Side-chain swaps in a nanobody against a RelE/StbE family toxin

A tryptophan on a strand near the N terminus was the landmark of this site, with a helical face rich in charged side chains alongside it. The target was a type II toxin-antitoxin mRNA interferase toxin of the RelE/StbE family, from Hyphomicrobiales.

Target sequence: MRLVWARYALDDRDTIFSYIERENPRAAVHVDEEIVSAVRRLLDFPESGRPGRIAGTRELVIPRTPYIAAYMVMEDRIRILRVLHGAQKWPSELDDG

Starting nanobody: QVQLVESGGGLVQAGDSLRLACAASGITLSTGYVGWFRQAPGKEREYIARIIVRRDKTYYADSVKGRYTISRDNAKNTAYLQMNSLKPEDTANYYCAAEQIEVSGDEVELNYYWGQGTQVTVSS

Predicted complex (target, then binder):
Amino acid sequence: MRLVWARYALDDRDTIFSYIERENPRAAVHVDEEIVSAVRRLLDFPESGRPGRIAGTRELVIPRTPYIAAYMVMEDRIRILRVLHGAQKWPSELDDG
Amino acid sequence: QVQLVESGGGLVQAGDSLRLACAASGITLSTGYVGWFRQAPGKEREYIARIIVRRDKTYYADSVKGRYTISRDNAKNTAYLQMNSLKPEDTANYYCAAEQIEVSGDEVELNYYWGQGTQVTVSS
């Protein structure tokens, strides 16, 4: 089982980091580490997130942050589709391209 | 097999400088991030410095800002931590960590590695 990221999900991770960094670079590093740690646990517990807002997806709440990872469980991989703020309007599609 | 090997630690006096090195094998340090953490006896591990390659930026903890410089040499696949104006409170085991990015089509795989550590002891 592999953990892979859509390019949009890496872009989301970078956007989150830049947003926090302006006010608190240490917090930006900490939040980024929480995101990575949380999604890596999906390798052990692929269905630990809730069913997602978009059919065929699941959502993992990132502990101690306001962020949620949208993901899919596939036959040979877990694919992180997006990392988004839980209070923000979500895109109608979680397509990676 | 992936390895990160720290070196350059030792016993120095307050005010001295040291340069730590993190030599990587099995991965390439030029694709993700590389960083340094430290752990003093009886304390939690502390983030101290990081290069995020895809941002072309460096970040430092407040406790070391202005005294430490992180850098890398891609030809040697090695990251460095230059530590100046050392203080007794900088005494710790120093670890490097690295994230490797592997691209496969529209997908990216991220792997995270740690070194074994190198001891730095600063006497007063």

Every structure and binding effect here came from a prediction model, so they are presumably sensible estimates, but none was measured. Numbering runs sequentially along each chain, with no antibody scheme.

In the starting model, the nanobody's CDR3 lay along the strand carrying target W5, while CDR2 covered the helix around target F17. Each mutant was made from, and compared with, the best design so far, called the template.

1. K to H at position 57 with Y to N at position 59 was predicted to diminish binding. Both CDR2 residues had engaged target E21, K57 by a salt bridge and Y59 by a hydrogen bond, and the tyrosine also lay against target F17. The mutant could not be placed reliably. A mostly uncharged histidine and a short asparagine probably served this patch less well, and the template stayed.

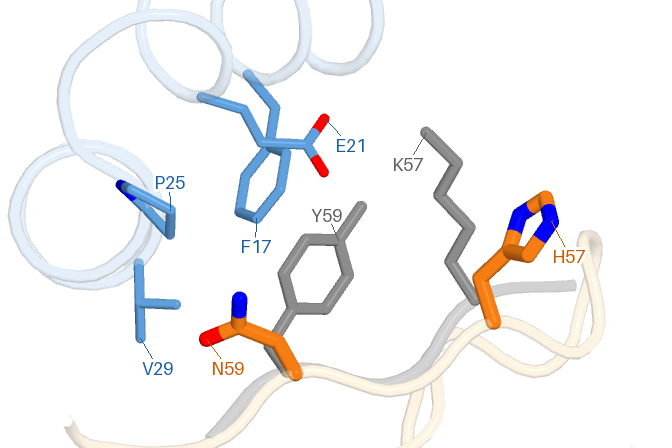
The K57H and Y59N mutant laid onto the template's pose near target F17, E21, P25 and V29, with old side chains gray, new ones orange and target residues blue. Dashes in these pictures mark polar contacts in a single prediction; the discussion ignores those that don't recur across predictions.

2. With L to I at position 110, computed binding went up. Either side chain rested against target W5, but in the mutant, nanobody V108 also made contact with target W5 and R7. Isoleucine branches close to the backbone and favors extended conformations, which may have settled CDR3 along the strand. This became the template.

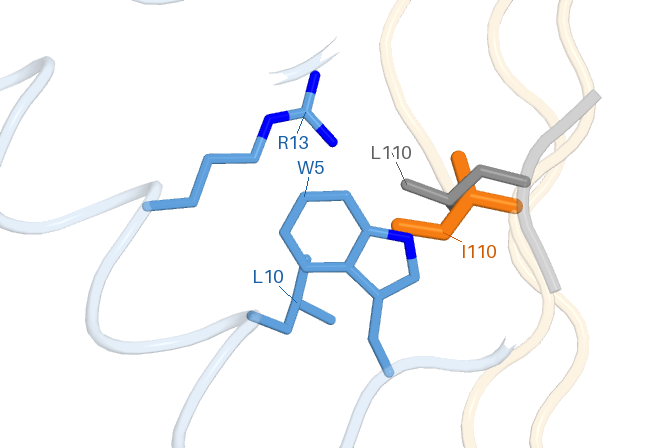
The L110I swap beside target W5, L10 and R13.

3. R to E at position 50 plus E to Q at position 109 ranked far worse. R50, in CDR2, had paired with target D32, and E109, in CDR3, with target R2. No dependable binding mode emerged. Putting an acid beside the target's acidic D32 and E33 was a plausible cause, though the swaps were not separated.

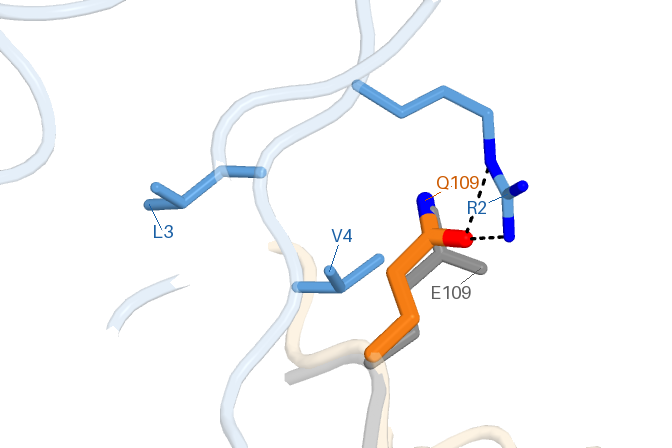
The E109Q swap near target R2, L3 and V4.

4. E to K at position 109, alone, was predicted to be deleterious. The salt bridge to target R2 disappeared, and the lysine found no lasting partner. A positive charge was probably unwelcome so near an arginine.

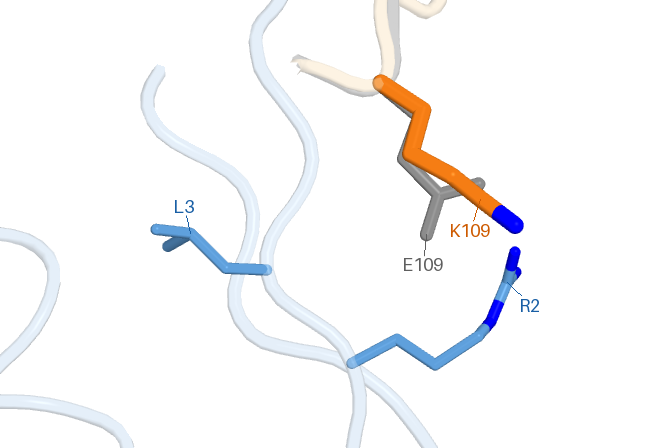
The E109K swap near target R2 and L3.

5. Y to H at position 33 was expected to reduce affinity. This CDR1 tyrosine had only grazed target R13, yet the mutant's placement was uncertain. So faint a contact did not explain the loss, and the swap was dropped.

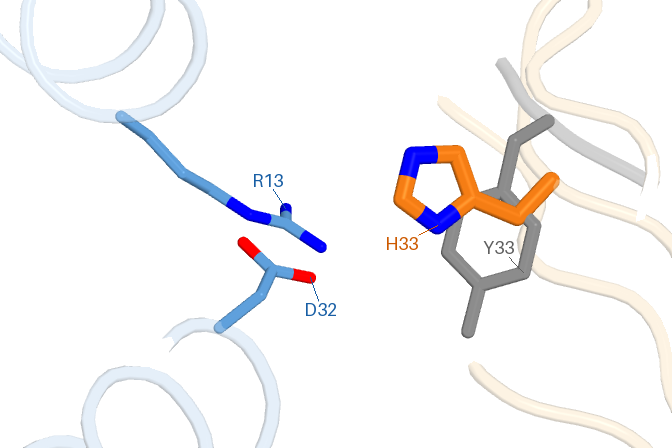
The Y33H swap near target R13 and D32.

6. I to V at position 101 together with E to R at position 102 ranked worse. In CDR3, I101 had leaned on target L10, whereas E102 had no persistent contact. The model could not settle on a complex. Valine may have been too short to cover the leucine, but the charge reversal next door left the cause open.

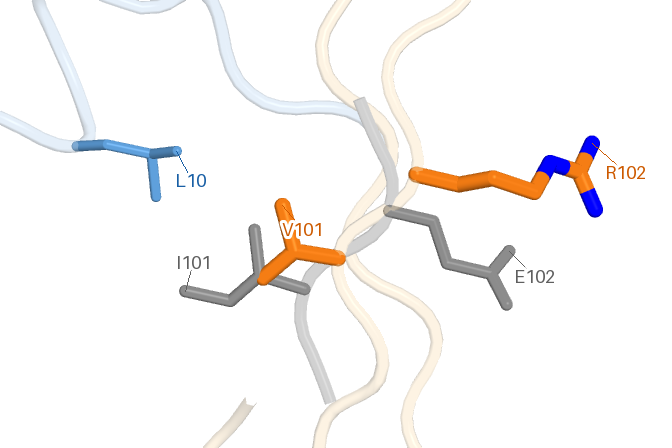
The I101V and E102R swaps near target L10.

7. Computed binding went down with Y to F at position 59 and I to T at position 101. Y59 had lain against target F17 and E21, and I101 against target L10. The mutant's docking was unreliable. Phenylalanine kept the ring but gave up the hydroxyl, while threonine put a polar group in a greasy spot; either could have mattered.

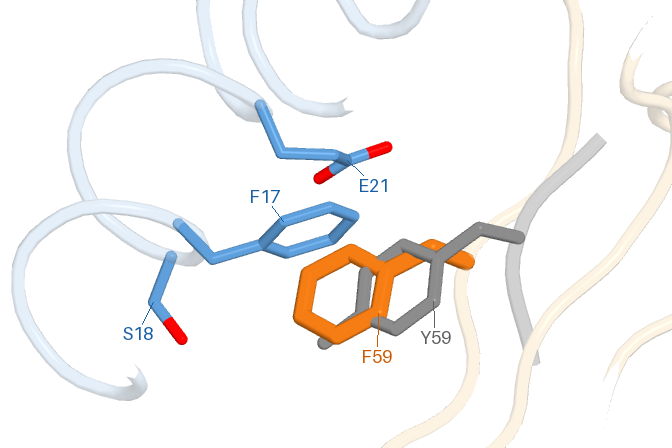
The Y59F swap near target F17, S18 and E21.

8. Y to N at position 59 combined with I to V at position 101 was predicted to diminish binding sharply. Both swaps shrank side chains that had touched the same target helix, one at F17 and E21 and the other at L10. No trustworthy arrangement was found, perhaps because the helix had lost cover in both places.

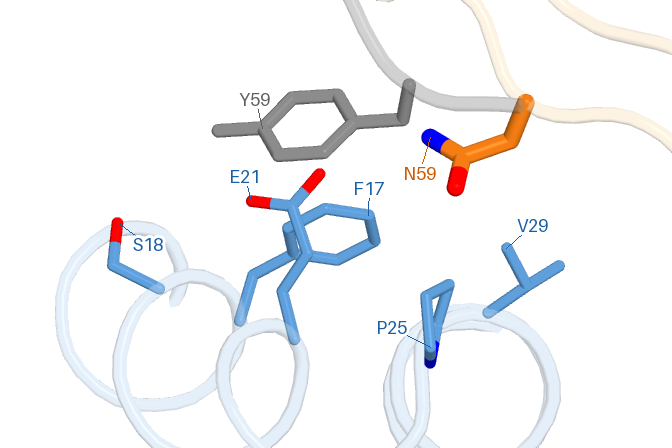
The Y59N swap near target F17, S18, E21, P25 and V29.

9. R to P at position 50 and E to P at position 109 were predicted to be strongly deleterious as a pair. Proline could replace neither salt bridge, to target D32 or R2, and the mutant's position was undetermined. Its rigid ring and missing backbone NH may also have distorted the nanobody. The template still carried only the isoleucine swap at position 110.

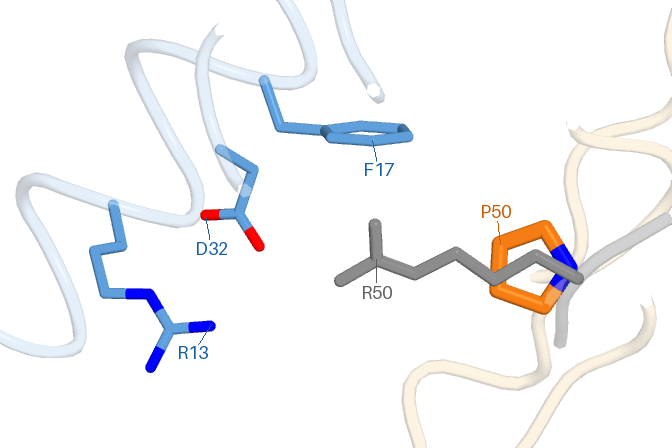
The R50P swap near target R13, F17 and D32.

10. R to K at position 54 with Y to E at position 112 was expected to enhance affinity greatly. In CDR2, K54 kept the arginine's salt bridge to target D14 but not its contact with L10. In CDR3, Y112 had hydrogen-bonded to target R13 and touched V36, whereas E112 merely brushed target R40. Elsewhere, nanobody Y59 reached target P25 and the I110 backbone hydrogen-bonded to R40, while nanobody E107 lost some packing against target R79. An acid near R40 and a more compact base at D14 may have allowed better seating. Neither swap could be credited alone, and both were carried forward.

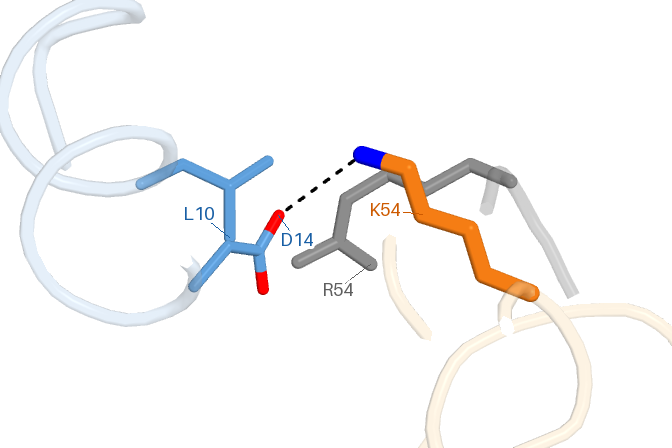
The R54K swap beside target L10 and D14.

11. Y to D at position 59 plus I to P at position 110 ranked far worse. Y59 had spanned target F17, E21, P25 and V29, and I110 had joined target W5 through its side chain and R40 through its backbone. The mutant had no convincing placement. Aspartate would have set an acid near E21, and proline could have disturbed the CDR3 backbone.

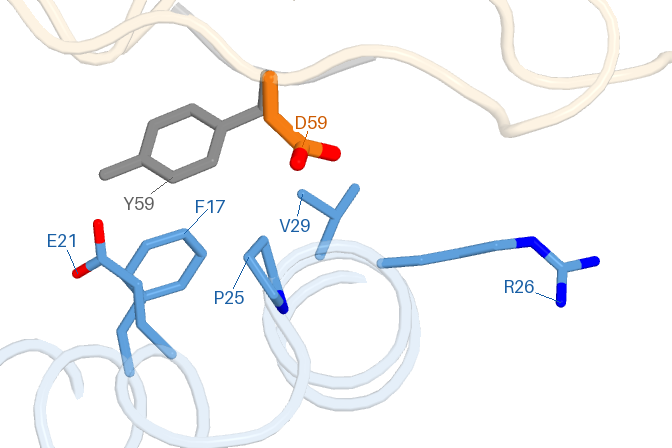
The Y59D swap, in the mutant laid onto the template's pose, near target F17, E21, P25, R26 and V29.

12. Computed binding fell steeply with I to T at position 52 and E to T at position 112. I52, in CDR2, had sat against target F17, and E112 lightly against target R40. The predicted complex was too uncertain to read. Threonine offered less hydrophobic surface to the ring and no charge to the arginine, and both changes may have contributed.

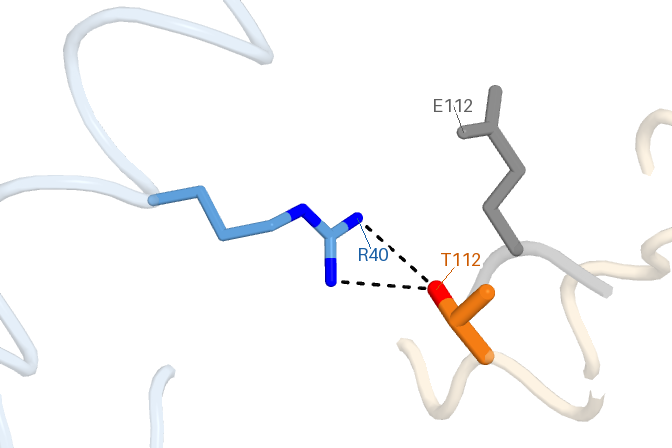
The E112T swap near target R40.

13. R to M at position 50 with E to D at position 107 was predicted to diminish binding. M50 touched target V29 but gave up the salt bridges to target D32 and E33. In CDR3, D107 preserved the glutamate's contact with target V4 and its bridges to R77 and R79. That pointed toward the lost positive charge, although a cost from the shorter acid could not be excluded.

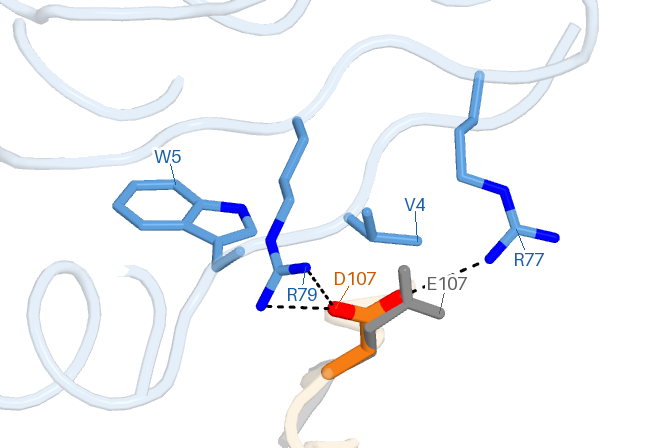
The E107D swap near target V4, W5, R77 and R79.

14. V to I at position 53 and V to I at position 103 together ranked better. Position 53, in CDR2, had no stable target contact before or after. In CDR3, V103 had only skimmed target R7, whereas I103 nestled against it, and nanobody E112 now formed a salt bridge with target R40. The extra carbon may have filled space along the R7 side chain, though an indirect effect of I53 remained possible. Both swaps entered the template.

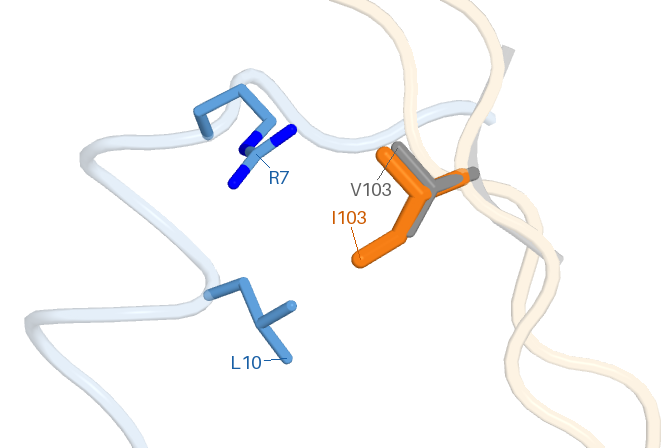
The V103I swap beside target R7 and L10.

15. R to T at position 55 with E to D at position 109 was expected to reduce affinity substantially. R55, in CDR2, had hydrogen-bonded to target S18 and the D14 backbone, lain against F17 and paired with E21. T55 held none of these. The nanobody also lost the links from R50 to target E33, I52 to F17 and K54 to D14. Since D109 retained the bridge to target R2, the likelier explanation was that CDR2 had lost an anchor.

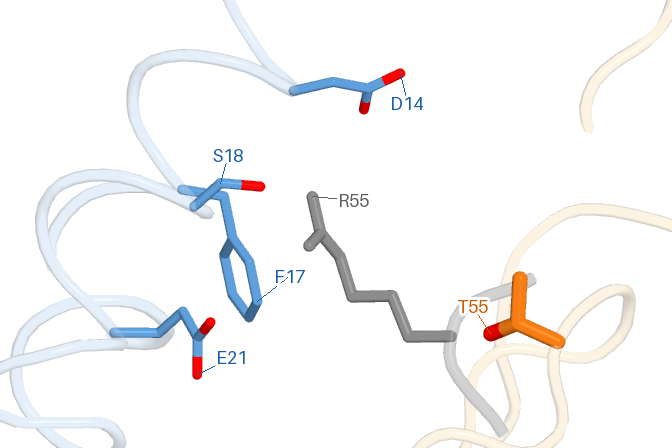
The R55T swap near target D14, F17, S18 and E21.

16. E to L at position 109 was predicted to be neutral. Leucine traded the salt bridge for glancing contacts with target R2, L3 and V4. The bridge therefore seemed replaceable, suggesting that the earlier lysine had suffered from more than its loss, perhaps from repulsion. The template kept E109.

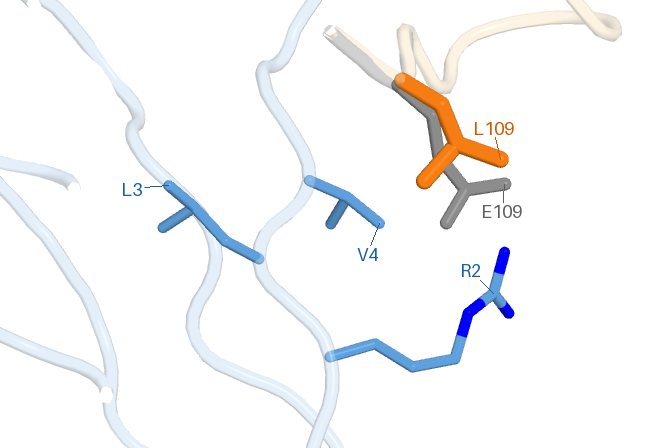
The E109L swap near target R2, L3 and V4.

17. Computed binding went down with I to L at position 110 and E to D at position 112. L110 kept the contact with target W5 and the backbone bond to R40, and it also touched V36. D112 still paired with R40, and nanobody E109 gained contact with target V4. The contacts did not account for the decline, but it agreed with the earlier preference for isoleucine at position 110.

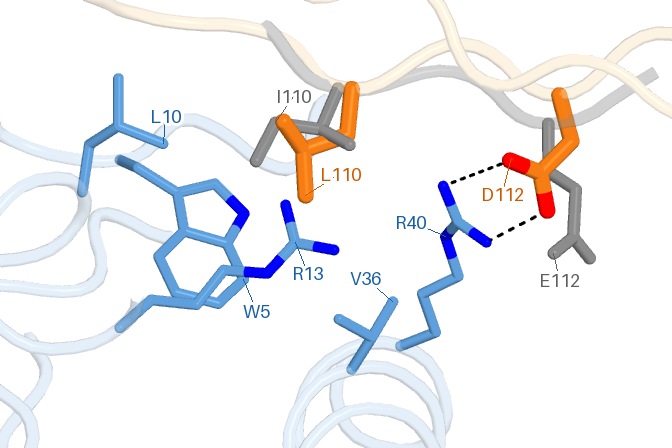
The I110L and E112D swaps near target W5, L10, R13, V36 and R40.

18. E to R at position 102 ranked about the same as the template. Neither side chain held onto the target, although nanobody E112 lost its bridge to target R40. This tolerance hinted that the valine at position 101 had been the liability in mutant 6, albeit on a different template. The swap was not kept.

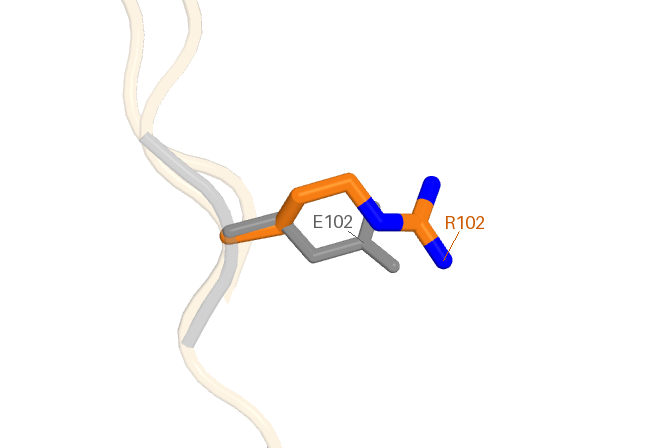
The E102R swap, with no target residue close enough to be drawn.

The best design overall was mutant 14, which ranked far better than the start and had a confidently predicted interface. It carried V to I at positions 53 and 103, R to K at position 54, L to I at position 110 and Y to E at position 112.

Final nanobody: QVQLVESGGGLVQAGDSLRLACAASGITLSTGYVGWFRQAPGKEREYIARIIIKRDKTYYADSVKGRYTISRDNAKNTAYLQMNSLKPEDTANYYCAAEQIEISGDEVEINEYWGQGTQVTVSS

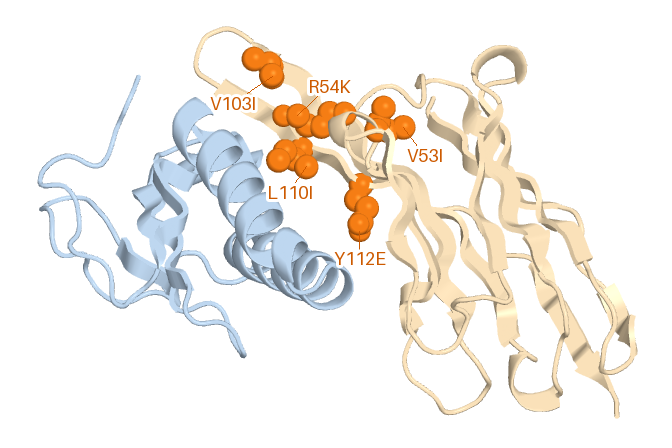
The whole final complex, with the target pale blue, the nanobody pale orange and side chains that differ from the start as orange spheres.

On the target's helical face, the predictions favored basic CDR2 side chains opposite the acids: R50 at target D32 and E33, K54 at D14, and R55 and K57 at E21. They also favored covering target F17 with I52, the long side chain of R55 and the ring of Y59. Framework Y47 against target V29 and D62 against R26 completed this face, though neither was varied.

On the strand side, the predictions favored hydrophobic CDR3 residues: I101 at target L10, I103 at R7, and I110 at W5, beside the backbone pairing of V108 with W5. Acids faced the surrounding arginines, with E99 at target R13, D106 at R79, E107 at R77 and R79, and E112 at R40. Position 102 tolerated either charge, and position 109 accepted glutamate or leucine.

The predictions argued against lysine at position 109, histidine at position 33, proline in the contacting segments, removing the positive charge at position 50 or 55, and smaller or more polar side chains over target F17 and L10. Most of these warnings came from paired swaps, so they were less certain for any single position.